# Editing a nanobody against a Flavobacterium META domain

The binder covers a patch of a Flavobacterium META domain-containing protein where glycine-rich strands lie between a cluster of charged residues and a loop bearing methionine, threonine and leucine.

Target sequence: MKKVTLSLLTLALVSIGCNTAKKTTATASLEGTKWKLVELNGKPVSQTQMGKDVYLQLDAKDHRISGFSGCNGFGGTYTLKEGSRIELSQLMGTLMACPDLDTETAFLEVLRTVDNYNHNGKTLQLNKARMAPLAKFEAAK

Starting nanobody: QVQLVESGGGLVQAGGSLRLSCAASGFTIDDAMMAWYRQAPGKEREWVAAISDDGSYTKYADSVKGRFTISRDNAKNTVYLQMNSLKPEDTAVYYCYVVDGGEYWGQGTQVTVSA

Structure prediction before any mutation:
Amino acid sequence: MKKVTLSLLTLALVSIGCNTAKKTTATASLEGTKWKLVELNGKPVSQTQMGKDVYLQLDAKDHRISGFSGCNGFGGTYTLKEGSRIELSQLMGTLMACPDLDTETAFLEVLRTVDNYNHNGKTLQLNKARMAPLAKFEAAK
Amino acid sequence: QVQLVESGGGLVQAGGSLRLSCAASGFTIDDAMMAWYRQAPGKEREWVAAISDDGSYTKYADSVKGRFTISRDNAKNTVYLQMNSLKPEDTAVYYCYVVDGGEYWGQGTQVTVSA
């Protein structure tokens, strides 16, 4: 008489990690995320001469947009509507002049013009009607 | 937690002077551009002056150029507005303003200039 073994494999399987690593940066929400500008009117954008990124952020708590537009900090109001529509209004700022004023002027004009957006958790695009995107952003940390 | 507190307002006769202070807490102003706005009764808030983070750039509304001077003392975490040659049209609540990881306003300080 003899014991049979259960060859039991402990499968402590944890498909570990797999999903966690790839999720952390792929699903930035539209609101709350700092959106770094990477393309404006079809042209790539780099850091300004002041060494700062142009960016925007939408704060769901008070429905305020804010960020850095090239020369200045800026703020304003945003409204989200069905169909991925967005309205930006009442833009204000610190309003200094600086070497990057052309970039700032173009960026703020785009913000006054756009009426809809697309985002996919990593990138944000701001658009007017069905034209090519007027501004493209990447999620910052 | 970020807080801006204005002080130094008051009642003054036309031609007089006041110095406003905006003390910041909850952040350091070393890397922030700051501005003064004002709002007269029944009017929209209007921009008055701004200063860069290191003080090397300043800008003024045309209505105050030559009379007002913005300055900063980063060691005291404070921005100032020296207002000279005050006119009744300068009567308003004066607010300081910053964008630094969000948009922040102070509570305002009243300036009243009597004729």
């Amino acid at each position: 008489m003899k014991k049979v073994t259960l060859s039991l494999l402990t499968l402590a399987l944890v498909s570990i990690g797999c999903n966690t690593a790839k999720k952390t940066t792929a699903t930035a929400s539209l609101e709350g995320t700092k959106w770094k500008l990477v393309e404006l009117n079809g042209k790539p954008v780099s850091q300004t001469q002041m060494g700062k990124d142009v960016y925007l952020q939408l704060d769901a708590k008070d429905h305020r947009i804010s960020g850095f537009s090239g020369c200045n900090g800026f703020g304003g109001t945003y409204t989200l509507k069905e169909g991925s529509r967005i309205e930006l209004s009442q833009l204000m700022g610190t309003l200094m002049a600086c070497p990057d004023l052309d970039t700032e002027t173009a960026f703020l004009e785009v913000l006054r013009t756009v009426d809809n957006y697309n985002h996919n958790g990593k990138t944000l695009q701001l658009n007017k009607a069905r034209m090519a995107p007027l501004a493209k952003f990447e999620a910052a940390k | 937690q970020v807080q801006l507190v204005e002080s130094g307002g008051g009642l003054v006769q036309a031609g007089g002077s006041l110095r406003l202070s905006c003390a910041a807490s909850g952040f350091t102003i070393d890397d922030a551009m700051m501005a003064w706005y004002r709002q007269a009764p029944g009017k929209e808030r209007e921009w008055v002056a701004a200063i860069s983070d290191d003080g090397s750039y300043t800008k003024y509304a045309d209505s105050v150029k030559g009379r007002f001077t913005i300055s900063r003392d980063n060691a005291k975490n404070t921005v100032y507005l020296q207002m000279n040659s005050l006119k009744p049209e300068d009567t308003a609540v004066y607010y300081c303003y910053v964008v630094d990881g969000g948009e922040y306003w102070g509570q305002g300080t009243q300036v009243t200039v009597s004729a």

All structures and outcomes here are computed, not measured: a score for the predicted interface decides each comparison. Each variant is made from, and compared with, the baseline, the best design so far. Numbering is sequential along each chain and follows no antibody scheme. Residues belong to the binder unless marked as the target's.

## V99R and E103S

In CDR3, the third binding loop, V99 rests on target G67, G73 and F74, while E103 forms a salt bridge with target R64. The variant ranks worse. It cannot be placed reliably on the target, so its contacts are unknown. Crowding by arginine and loss of the charge pair are both plausible causes.

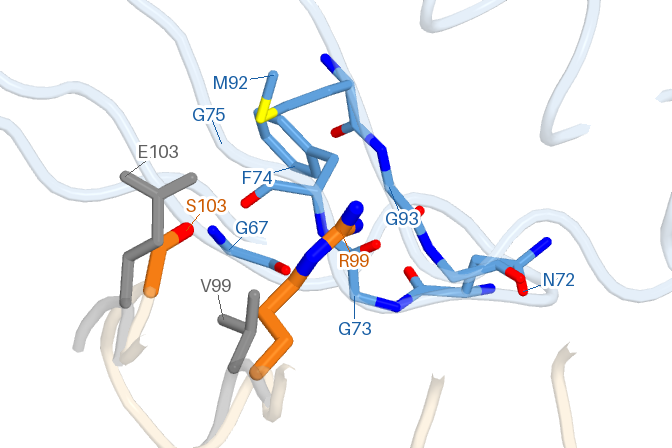
V99R and E103S are overlaid on the earlier pose near target G67, G73 and F74, with old side chains gray, new ones orange and target residues blue. The close-ups each come from a single predicted structure, whose polar contacts are dashed; the text counts only contacts that most of the models share.

## E103D

This edit shortens the acidic side chain paired with target R64. The result is a predicted loss. No dependable pose emerges, though it seems that preserving charge is insufficient in this background.

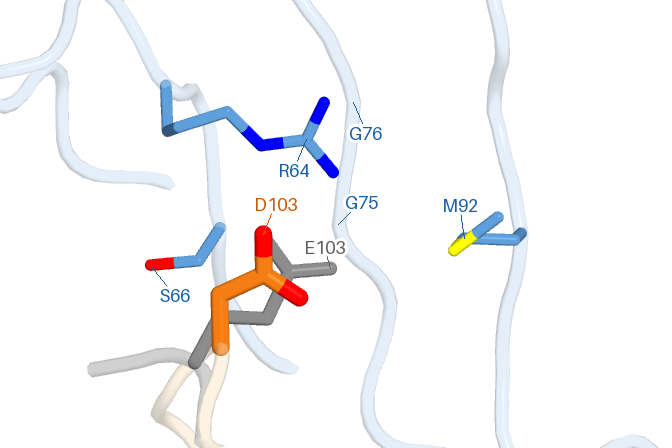
E103D is overlaid on the earlier pose beside target R64, S66 and G75.

## M33Q, Y97F and E103D

M33 in CDR1 touches target M50, F68, N72, T94 and M96. Y97 in CDR3 lies against target G93 and T94, and E103 pairs with target R64. The variant is superior by the score and becomes the baseline.

Q33 hydrogen-bonds to target T94 and the backbone of target C71, F97 adds contact with target M92, and D103 keeps the salt bridge. Since E103D alone ranks worse, the benefit probably involves one or both of its companions.

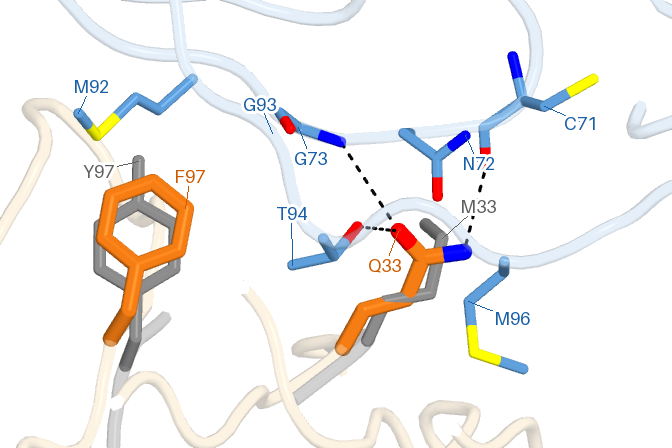
M33Q and Y97F appear with target C71, M92, G93 and T94.

## G102K

G102 in CDR3 only grazes target S66. The edit is predicted to strengthen binding and is carried forward. K102 forms salt bridges with target D59 and D62, suggesting that a long, positive side chain exploits an acidic patch beyond glycine's reach.

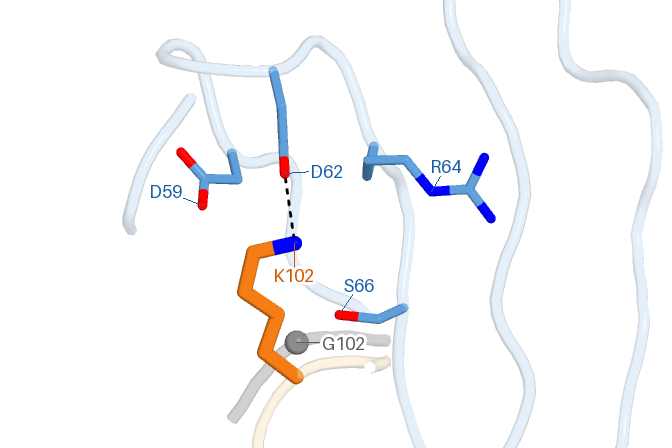
G102K is shown with target D59, D62, R64 and S66.

## A50M and V99I

A50 in CDR2 touches target M96, and V99 sits on target G73 and F74. The variant is inferior by the score. The new methionine reaches target T94 as well, and I99 keeps valine's partners, but K102 and D103 each lose some packing. The added bulk may shift CDR3, although neither edit is isolated.

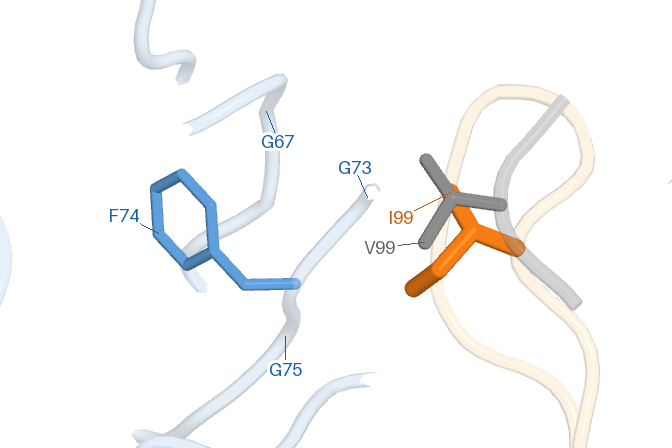
V99I is shown against target G67, G73 and F74.

## F97Y

In the baseline, F97 contacts target F74, G93 and T94. Restoring tyrosine ranks worse. Y97 gains a hydrogen bond to the backbone of target G75 but loses contact with target F74. The bond may not repay the cost of burying a hydroxyl and disturbing the ring's fit.

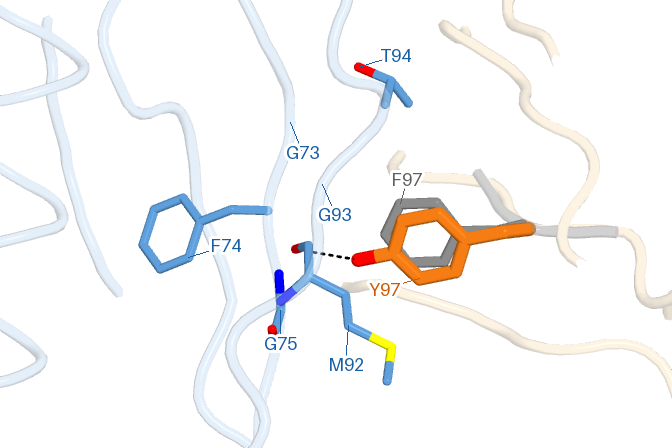
F97Y appears among target F74, G75, G93 and T94.

## F97V

Here a small, branched side chain replaces the ring lying on target F74, G93 and T94. The predicted loss is large, and no reliable pose is found. Valine is probably too short to fill the space that phenylalanine occupies.

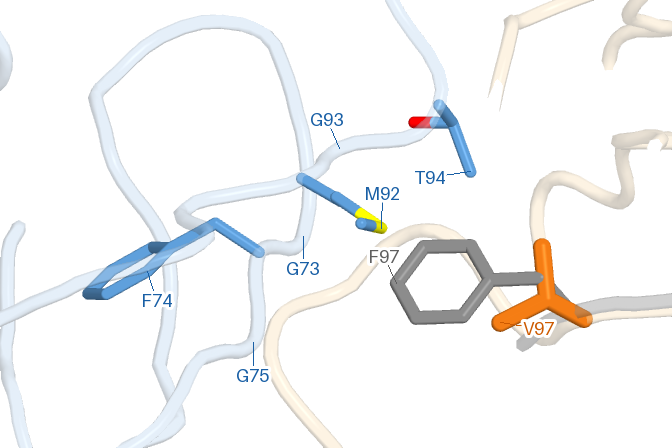
F97V is overlaid on the earlier pose near target F74, G93 and T94.

## M34S and A50T

M34 in CDR1 makes only glancing contact with target T94, while A50 touches target M96. The variant ranks far better, and both edits enter the baseline.

T50 lies against target T94 and M96 and hydrogen-bonds to the backbone of the former, while framework W47 loses its bond to that backbone. S34 stays marginal. Elsewhere, Y57 bonds to the backbone of target A97, and G101 pairs backbone to backbone with target G67. Threonine's compact mix of hydroxyl and methyl is an appealing explanation, but S34 could contribute indirectly.

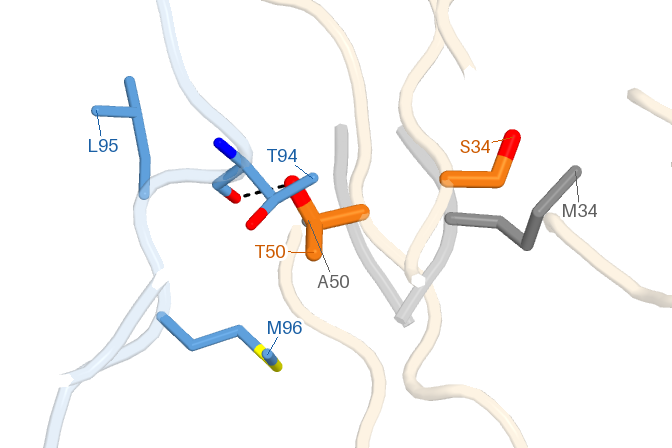
A50T and M34S are shown beside target T94, L95 and M96.

## T50A, Y57R and V99A

T50 bonds to the backbone of target T94, Y57 in CDR2 engages target M96 and A97, and V99 touches target G73. The variant is far inferior by the score.

A50 lacks threonine's hydrogen bond, though W47 regains its own. R57 keeps the bond to target A97 but leaves target M96, and A99 still meets target G73. K102 also loses its salt bridge to target D59. Several losses probably add up.

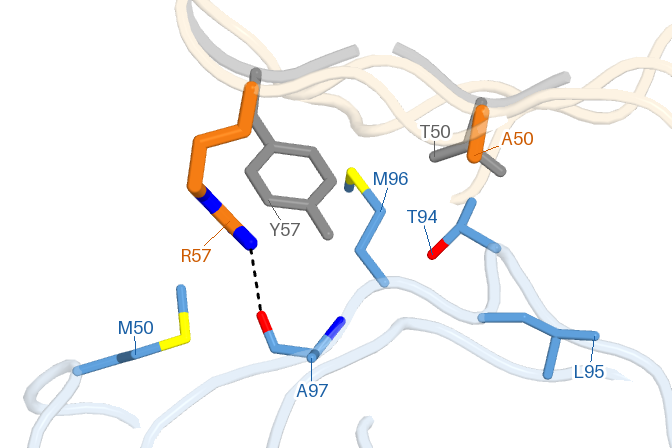
T50A and Y57R appear with target T94, M96 and A97.

## F97L and G101R

F97 covers target F74, G93 and T94, while the backbone of G101 in CDR3 bonds to target S66 and G67. The pair of edits is predicted to weaken binding. L97 retains only target G93. R101 reaches target K34 but gives up the bond to target G67. Either the thinner packing or the lost backbone pairing could be responsible.

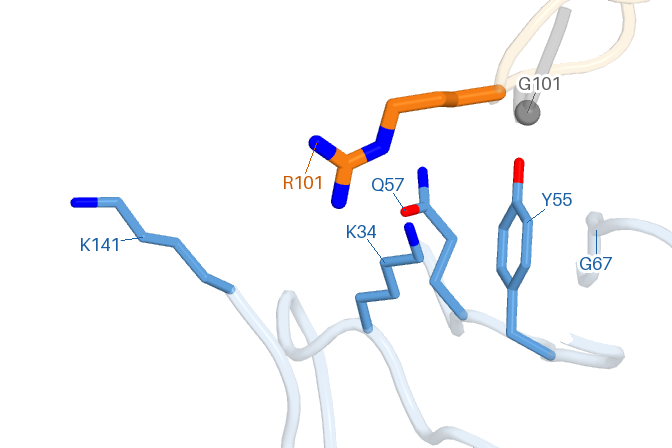
G101R is shown with target K34, Y55, Q57 and G67.

## Q33L, S34H and F97Y

Q33 now hydrogen-bonds to target C71, G73 and T94. S34 skims target T94, and F97 lies on target F74, G93 and T94. The variant ranks far worse.

Leucine cannot make glutamine's side-chain hydrogen bonds, H34 remains peripheral, and Y97 bonds to target G75 while losing target F74 and T94. F97Y is unfavorable alone in an earlier baseline, and removing the polar network plausibly deepens the loss.

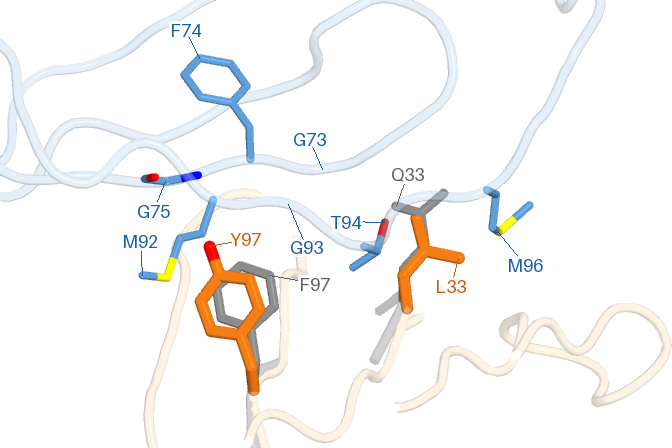
Q33L and F97Y appear with target G73, F74, G75 and T94.

## Y57S and V99T

Y57 leans on target M96 and bonds to the backbone of target A97, while V99 meets target G73. The outcome is a predicted loss. S57 loses the bond and scarcely reaches target M96, whereas T99 keeps valine's contact. This points toward the missing ring, without excluding a cost from threonine's polarity.

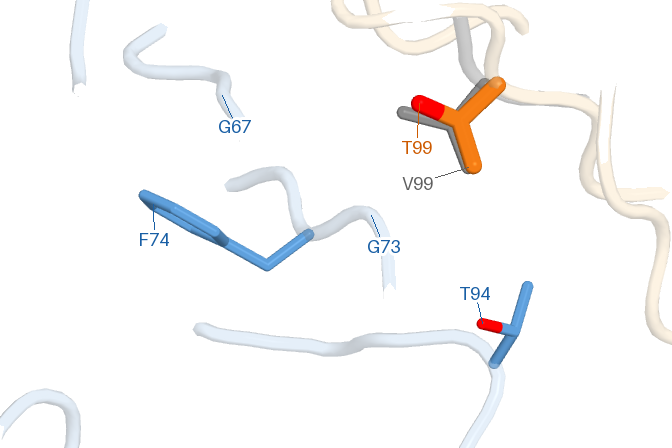
V99T is shown near target G67, G73 and F74.

## Q33L, S52R and K102I

Q33 bonds to target C71, G73 and T94, S52 in CDR2 brushes target M96, and K102 pairs with target D59 and D62. The variant is predicted to weaken binding greatly. Its placement is too uncertain to read contacts from. Losing both sets of polar interactions is a likely cause, and arginine may also crowd the interface.

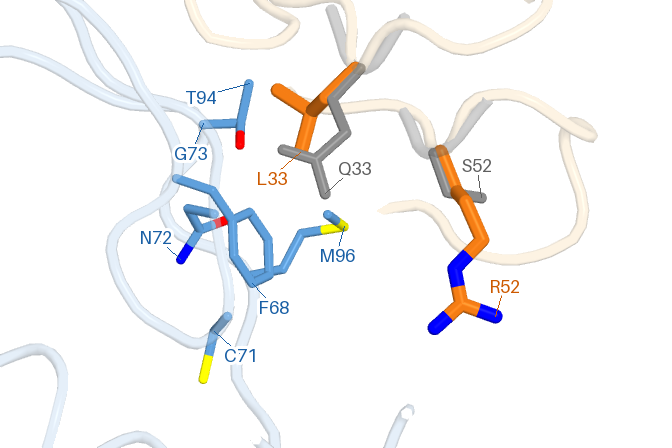
Q33L and S52R are overlaid on the earlier pose near target C71, G73, T94 and M96.

## Y57S, V99I and D103Y

Y57 engages target M96 and A97, V99 touches target G73, and D103 forms the salt bridge with target R64. By the score, this variant is far inferior.

S57 largely disengages, and I99 adds target F74. Y103 makes hydrogen bonds with target R64 and G76 but has no charge for a salt bridge. The new contacts apparently fail to replace the old ones, though no single edit can be blamed.

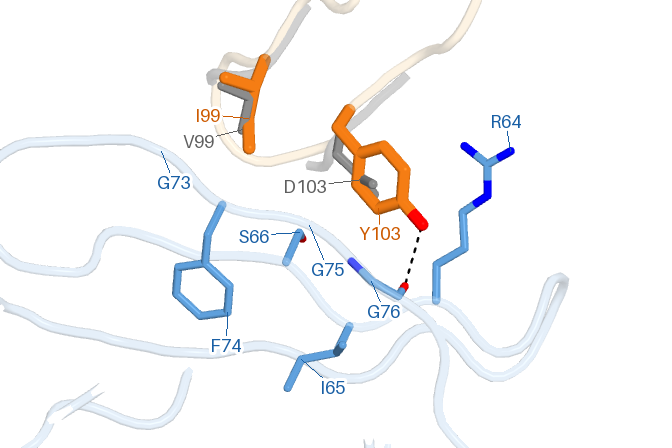
D103Y and V99I appear with target R64, S66, F74 and G76.

## T50I

T50 touches target T94 and M96 and hydrogen-bonds to the backbone of the former. Isoleucine brings a large predicted loss. I50 keeps both packing partners and adds target L95, but the hydrogen bond disappears and A35 loses contact with target T94. Together with the alanine and methionine variants, this suggests that the site prefers a small hydrogen-bonding side chain.

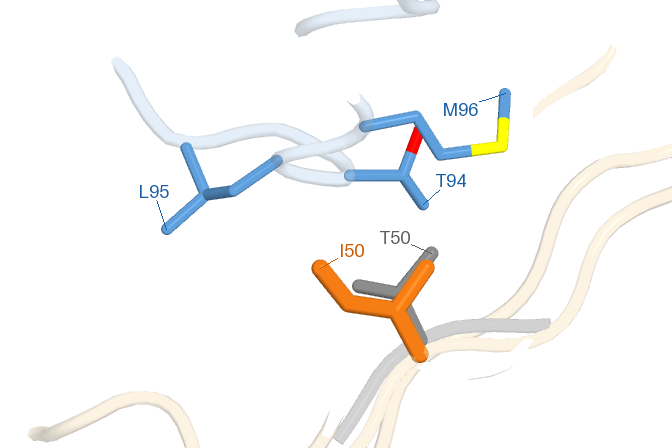
T50I is shown beside target T94, L95 and M96.

## What the target wants from a binder

The best design comes from the M34S and A50T variant and also carries M33Q, Y97F, G102K and E103D. It ranks far better than the start, and its interface is predicted with confidence.

Final sequence: QVQLVESGGGLVQAGGSLRLSCAASGFTIDDAQSAWYRQAPGKEREWVATISDDGSYTKYADSVKGRFTISRDNAKNTVYLQMNSLKPEDTAVYYCFVVDGKDYWGQGTQVTVSA

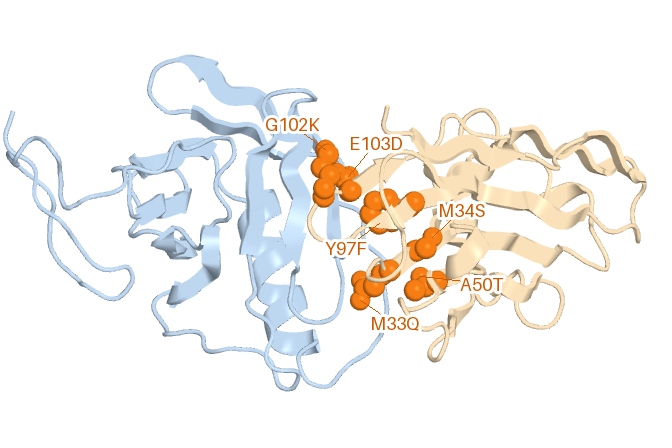
The final complex shows the target in pale blue and the binder in pale orange, with side chains that differ from the start as orange spheres.

Around target T94, the predictions favor polar side chains that bond to the target's backbone: threonine at binder position 50 and, on evidence from combined edits, glutamine at 33. At 97 they favor phenylalanine over tyrosine or valine. Y57 appears useful against target M96 and A97, while framework Y37, R45, W47 and W105 line the same target loop but are untested. The role of S34 remains unresolved.

At the charged cluster, the predictions favor complementary charges: lysine at 102 for target D59 and D62, and probably an acid at 103 for target R64. Along the strands, V99 and G101 fit closely, and every variant that changes either ranks worse, though always alongside other edits.

The modelled results argue against replacing the polar anchors with hydrophobic side chains, shrinking the aromatic residues, or adding bulk merely to collect more contacts.